Scientist: The surface our minibinder covers on the ribonuclease P protein component from Bacillales is a stretch of beta sheet with its flanking helices and loops.

The target sequence is: MKKKNRIKKNEDFQQVFKKGKSIANRQFVIYTLHRAEEKEFRLGLSVSKKIGNAVTRNRVKRLVKQIFLEEKDFLSTGKDYIVIARKPAAELNYEEVRNSLFHLFKKARLLTKKKNGEK

The starting binder, 67 residues long, is: QIPDPSPALVERVVRKAFAQGDAGRARLVRLLRANGFEVNPDADEATVMRMAEHVPADVLAEEEARQ

Here is the predicted structure of the unmutated complex.
């Protein structure tokens, strides 16, 4: 995932937590904050230390990044997303992570009907 | 499934932690970080409240008992 699609500054994380909307299921919490419609999305990732060791935490982070990259053309743009992985996420494979995130994307209406940039 | 905390529980825990000054806030910040929230040590009460909404209810109830 390119650096421009990542939230890096601590201040930006805090603004999303302070002003953003949130939604959760058993495995994940997602915060979203609208920035500007013309900008690509940015993603911040956090994983509970209760998930497990660094290897497990990094695997979960990689799966979440992969899904955001794959769905980049259909995810609502102009937003900052923070995804927090909860303890039950440690046991999920790729398909299960994808399904859990899509449950939240649909519930929060974060998926577009058409590719971003298409009519 | 671990239930989300009630708004009342969240409010009681967060407000009391802030009322206890630096020590209370530091304990709450450590709890939030353990649960995956990248919170600043000096985050304001409103921001902490929004994070605590997604901390498991049993975790917050245990913190309330220690306050």
């Amino acid at each position: 995932m390119k650096k421009k699609n990542r939230i890096k500054k601590n201040e930006d994380f805090q603004q999303v937590f302070k002003k953003g909307k949130s939604i959760a299921n058993r495995q994940f919490v997602i915060y979203t904050l609208h920035r500007a419609e013309e900008k690509e999305f940015r993603l911040g990732l956090s994983v509970s230390k209760k998930i497990g060791n660094a290897v497990t935490r990094n695997r979960v982070k990689r799966l979440v990044k992969q899904i955001f990259l794959e769905e980049k053309d259909f995810l609502s743009t102009g937003k900052d997303y923070i995804v927090i992985a909860r303890k039950p996420a440690a046991e999920l494979n790729y398909e299960e992570v994808r399904n859990s995130l899509f449950h939240l994307f649909k519930k929060a209406r974060l998926l577009t009907k058409k590719k971003n940039g298409e009519k | 499934q671990i239930p989300d905390p009630s708004p009342a529980l969240v409010e009681r825990v967060v407000r009391k932690a802030f009322a206890q000054g630096d020590a209370g806030r530091a304990r709450l910040v450590r709890l939030l970080r353990a649960n995956g929230f990248e919170v600043n040590p000096d985050a304001d009460e409103a921001t902490v409240m929004r994070m605590a909404e997604h901390v498991p209810a049993d975790v917050l109830a245990e913190e309330e008992a220690r306050q």

Colleague: Every structure and outcome here comes from computed models of the interface, not from measurement. Each design is built on the best design so far and compared with it.

Scientist: Will N35H with M51R let the binder engage the target more strongly?

Colleague: No, far less strongly, by prediction. Binder Met51 in helix 3 rests against target Phe17, while binder Asn35 in helix 2 only grazes the target. The variant cannot be placed reliably. A charge beside the aromatic ring may be costly, but either mutation could be responsible.

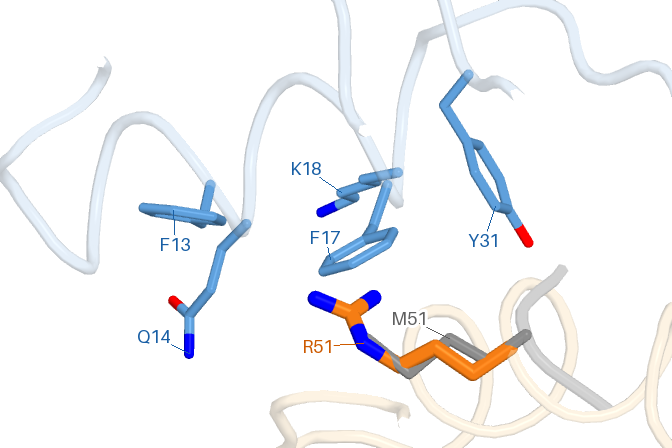
M51R near target Phe17 and Tyr31, with the old side chain gray, the new one orange and target residues blue. Throughout, dashed lines are the polar contacts of just the one model drawn; only those that persist from model to model count as bonds in the text.

Scientist: Tell me if A34Y compromises binding.

Colleague: It doesn't; predicted binding strengthens, and Tyr34 is kept. In helix 2, binder Ala34 makes a backbone hydrogen bond to target Ser48. Tyrosine instead bonds backbone to backbone with target Lys49 and lies against Lys49 and Lys50, whose long hydrocarbon stems plausibly suit its ring.

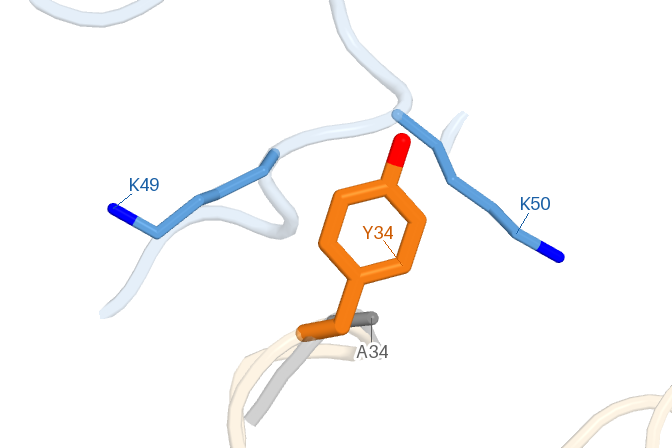
A34Y beside target Lys49 and Lys50.

Scientist: What is your best estimate: does F37Y strengthen, weaken or preserve binding?

Colleague: Weakens it, by this estimate. Phe37, in a binder loop, sits on target Tyr31 and Ile84 in the sheet. Tyrosine keeps both contacts and reaches target Phe17, but its hydroxyl may be costly to bury in so hydrophobic a patch. Phe37 stays.

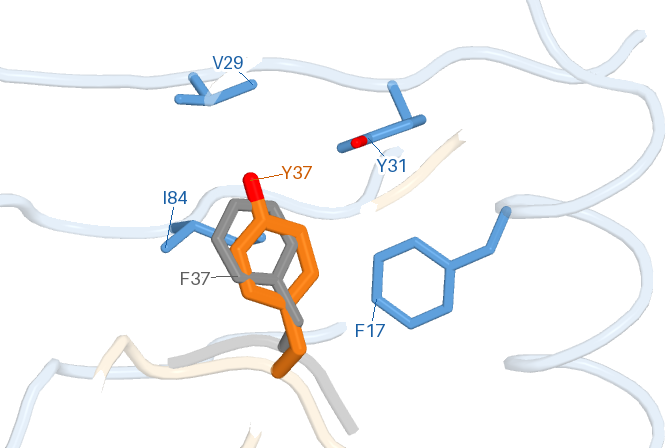
F37Y among target Phe17, Val29, Tyr31 and Ile84.

Scientist: Will Y34E give a stronger hold on the target?

Colleague: Yes, a stronger predicted hold, so Glu34 goes forward. The ring's packing goes, as does binder Arg50's backbone bond to target Tyr31, but Glu34 bonds through its backbone to both target Ser48 and Lys49. No salt bridge appears, though the nearby lysines may favor a negative charge.

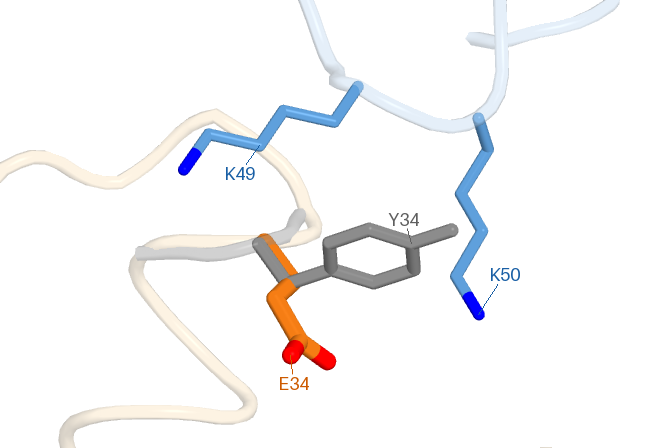
Y34E beside target Lys49 and Lys50.

Scientist: Tell me whether M51D compromises binding.

Colleague: Yes, severely, in the prediction, and no dependable pose emerges. Aspartate is short and charged, so it probably cannot replace methionine's nonpolar contact with target Phe17.

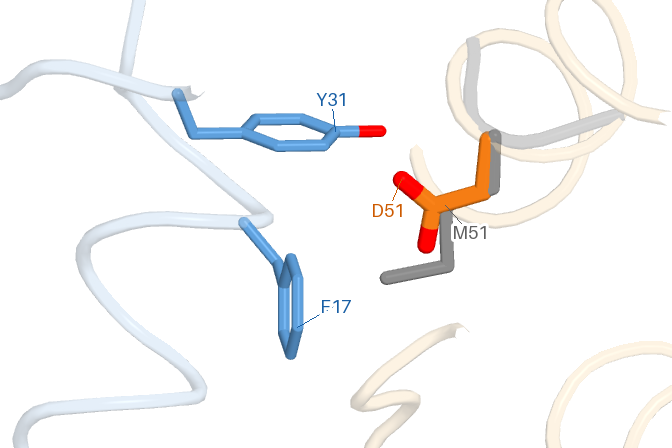
M51D, laid onto the earlier design's pose, near target Phe17 and Tyr31.

Scientist: Would you expect R50E to strengthen, weaken or preserve binding?

Colleague: I expect it to weaken greatly. Binder Arg50 in helix 3 hydrogen-bonds to the backbone of target Phe17, Lys18 and Gly20, around the end of a helix. The variant's placement is uncertain, but glutamate cannot donate such bonds to carbonyl oxygens, which likely explains the loss.

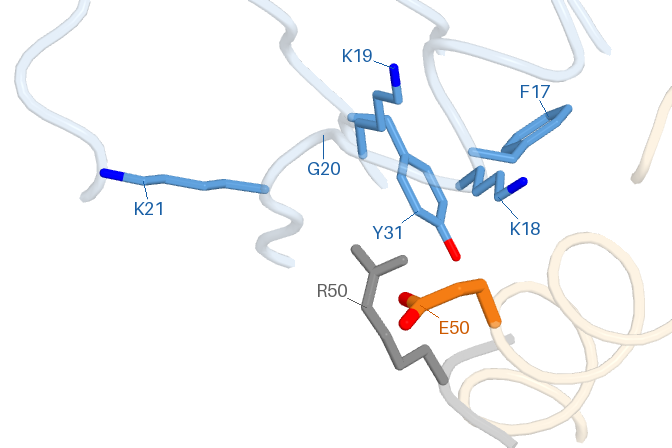
R50E near target Phe17, Lys18 and Gly20.

Scientist: Will V39N make the binder engage more strongly?

Colleague: No, less strongly, as modelled. Binder Val39 only brushes target Gln14 and Phe17. Asparagine meets target Phe13, but its loop neighbors Glu38 and Asn40 lose hydrogen bonds to target Gln14, and Asn40 also to Asn10. That disturbance seems to outweigh gains elsewhere, including a salt bridge from binder Asp44 to target Lys18.

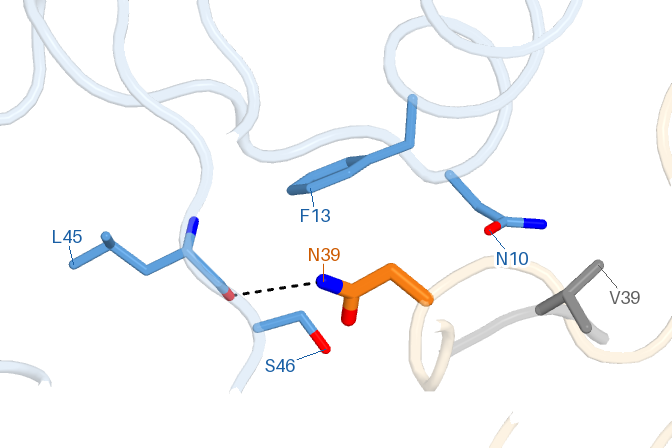
V39N, with the old binder laid onto the new pose, near target Asn10, Phe13 and Ser46.

Scientist: Does V59E compromise binding?

Colleague: No, it strengthens computed binding and joins the best design so far. Binder Val59 in helix 4 has no lasting target contact. Glutamate lies against target Lys50 and forms a salt bridge with it, the likely source of the gain.

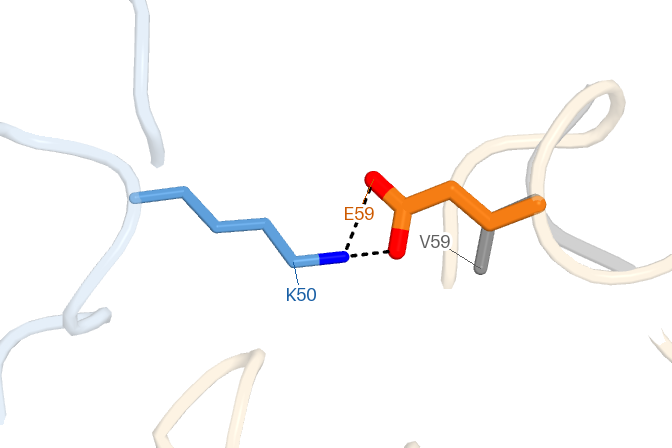
V59E beside target Lys50.

Scientist: What is your estimate for N40E: stronger, weaker or unchanged?

Colleague: Weaker, by this estimate. Both residues at this loop position hydrogen-bond to target Asn10 and touch Gln14, but glutamate loses the backbone bond to Gln14. The shorter, neutral asparagine may seat the loop better against that helix, and it stays.

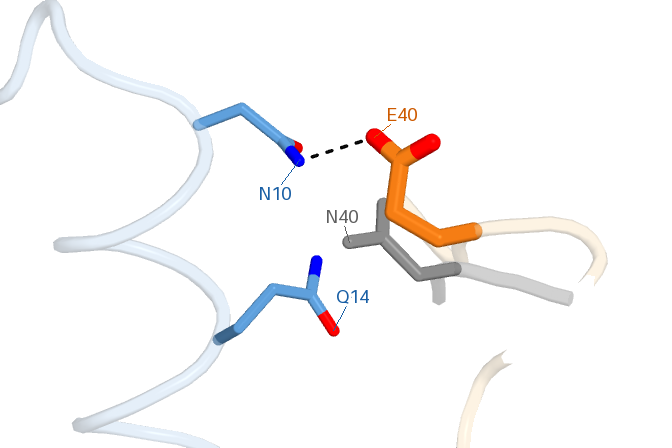
N40E beside target Asn10 and Gln14.

Scientist: Will H54N tighten the binder's grip?

Colleague: No, the predicted grip is about the same, so His54 remains in helix 3. Asparagine preserves its hydrogen bond to target Ser22, contact with Val29 and backbone bond to Arg86. An added bond to target Tyr31 and small shifts elsewhere bring no net benefit.

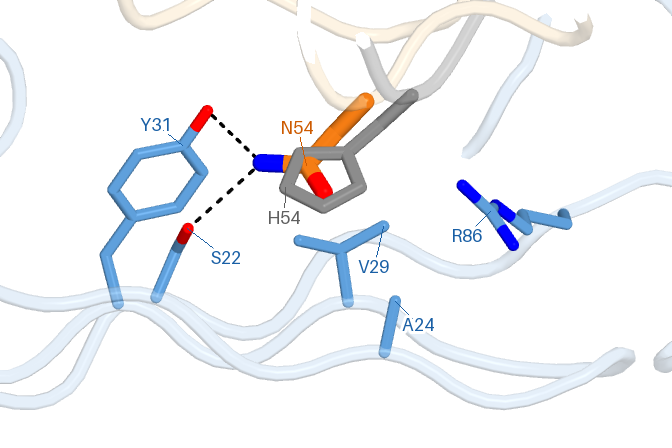
H54N among target Ser22, Val29, Tyr31 and Arg86.

Scientist: Tell me if M51K compromises binding.

Colleague: Yes, predicted binding is far weaker, with no trustworthy pose. Lysine is long and flexible like methionine, which suggests that its charge is the trouble beside target Phe17. That also fits the aspartate and arginine designs.

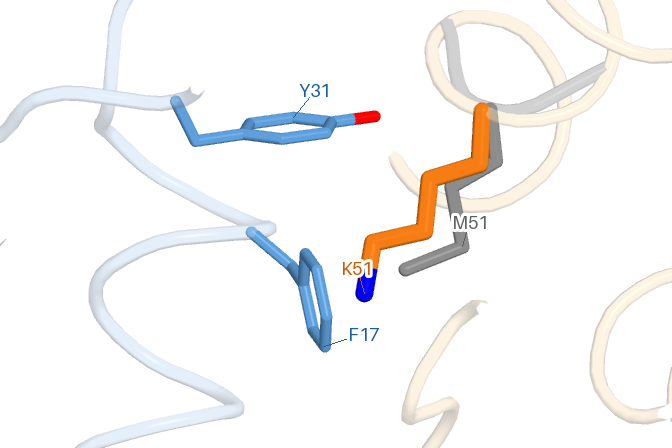
M51K, laid onto the earlier design's pose, near target Phe17 and Tyr31.

Scientist: Do P3R and E64L together strengthen, weaken or preserve binding?

Colleague: Strengthen it, by this estimate, and both carry forward. Neither position, in the binder's opening loop and helix 4, touches the target consistently before or after. Binder Ile2 gains contact with target Arg86, and binder Asn40 a hydrogen bond to target Gln14. The effect may be indirect, and neither mutation can be credited alone.

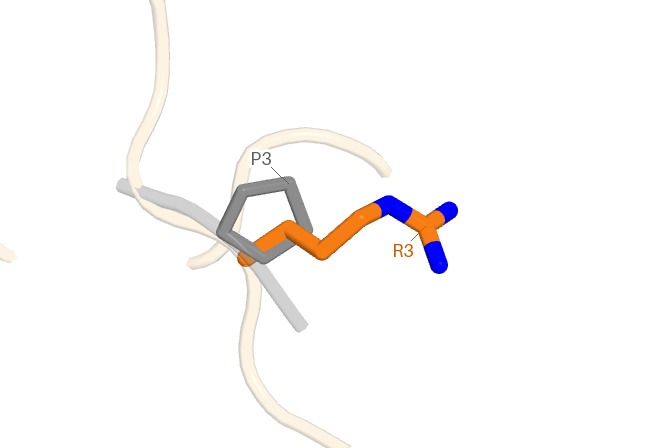
P3R, with no target residue close enough to draw.

Scientist: Will V39Y let the binder engage more strongly?

Colleague: No, the models say less strongly. Tyrosine merely skims target Gln14, while binder Phe37 loses target Val29 and binder Asn40 loses hydrogen bonds to target Asn10 and Gln14. As with asparagine, replacing this valine seems to unsettle the loop.

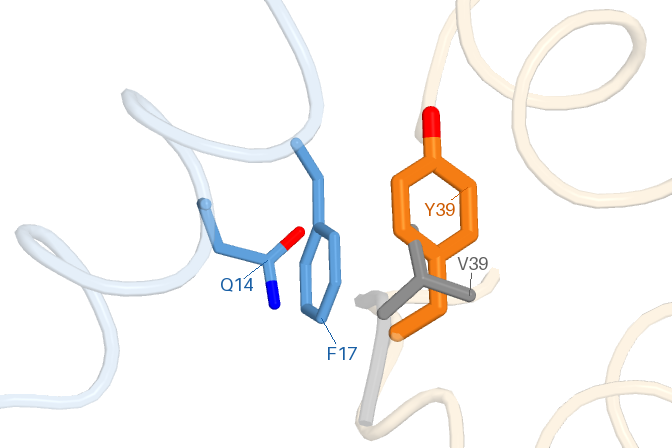
V39Y near target Gln14 and Phe17.

Scientist: Does Q1M compromise binding?

Colleague: No, predicted binding is intact, though no better, so Gln1 stays. Glutamine hardly reaches target Arg26 and methionine makes no stable contact, so little seems at stake.

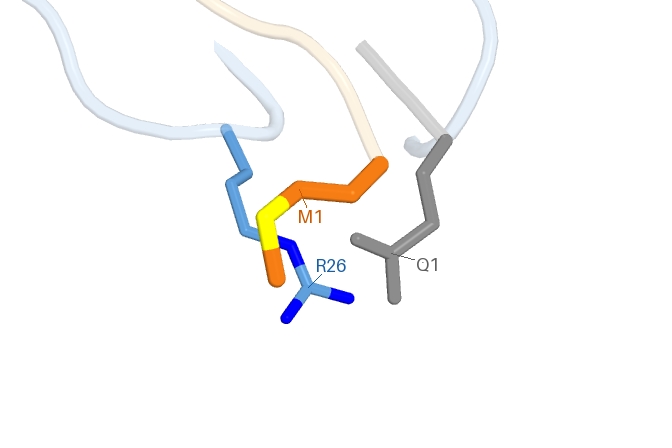
Q1M near target Arg26.

Scientist: And your estimate for Q1M combined with M51W?

Colleague: Much weaker predicted binding. Binder Met1 only grazes target Arg26. Binder Trp51 touches target Phe17 and Tyr31 and bonds to Phe17's backbone, but binder Phe37, Asn40 and Thr47 each lose a contact. Since Q1M alone is neutral, tryptophan is the likely cause, perhaps because its bulk displaces neighbors.

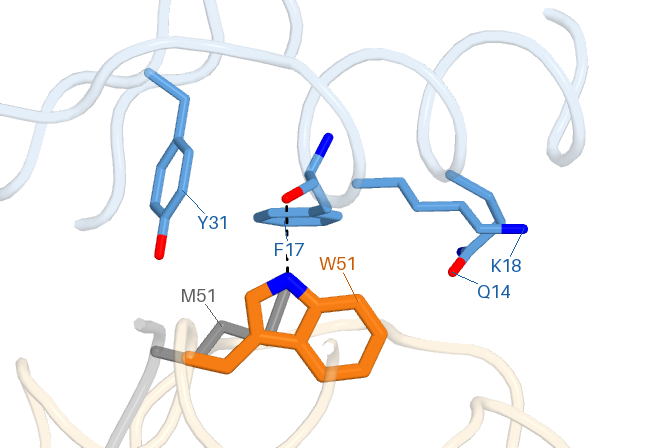
M51W near target Phe17, Lys18 and Tyr31.

Scientist: Will E34W with F37W give stronger engagement?

Colleague: No, weaker, by prediction. Binder Trp34 lies against target Lys49 and Lys50, and binder Trp37 adds contact with target Phe17 and a hydrogen bond to Tyr31. Despite these and other gains, binder Asn40 loses both bonds to target Gln14. Lost charge or a crowded loop could be responsible; the two mutations cannot be separated.

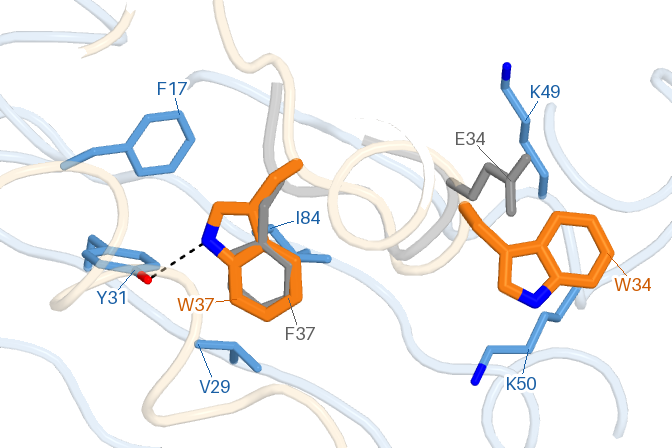
E34W and F37W among target Phe17, Tyr31, Lys49, Lys50 and Ile84.

Scientist: Which design is best overall?

Colleague: The one carrying P3R, A34E, V59E and E64L. It is predicted to bind far better than the start, with a confidently modelled interface.

Its sequence is: QIRDPSPALVERVVRKAFAQGDAGRARLVRLLRENGFEVNPDADEATVMRMAEHVPADELAEELARQ

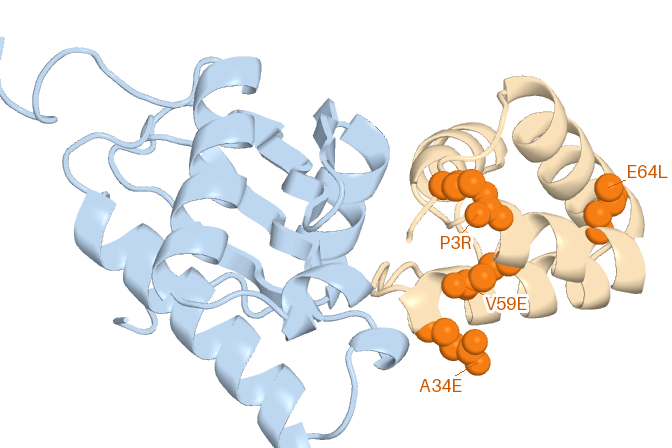
The final complex, with the target pale blue, the binder pale orange and side chains that differ from the start as orange spheres.

Scientist: So what does this target want from a binder?

Colleague: The predictions favor a closely fitted hydrophobic center, with binder Met51 on target Phe17 and binder Phe37 on target Val29, Tyr31 and Ile84. Around it they favor hydrogen-bonding side chains: binder Arg50 for the target backbone at Phe17 and Lys18, binder Asn40 for target Asn10 and Gln14, and histidine or asparagine at binder position 54 for target Ser22. Near target Lys49 and Lys50, they favor glutamates at binder positions 34 and 59.

On the binder, they argue against charge or great bulk at 51, glutamate at 40 or 50, tyrosine at 37, and asparagine or tyrosine in place of Val39. Extra contacts from a larger side chain tend not to pay when neighboring hydrogen bonds are lost.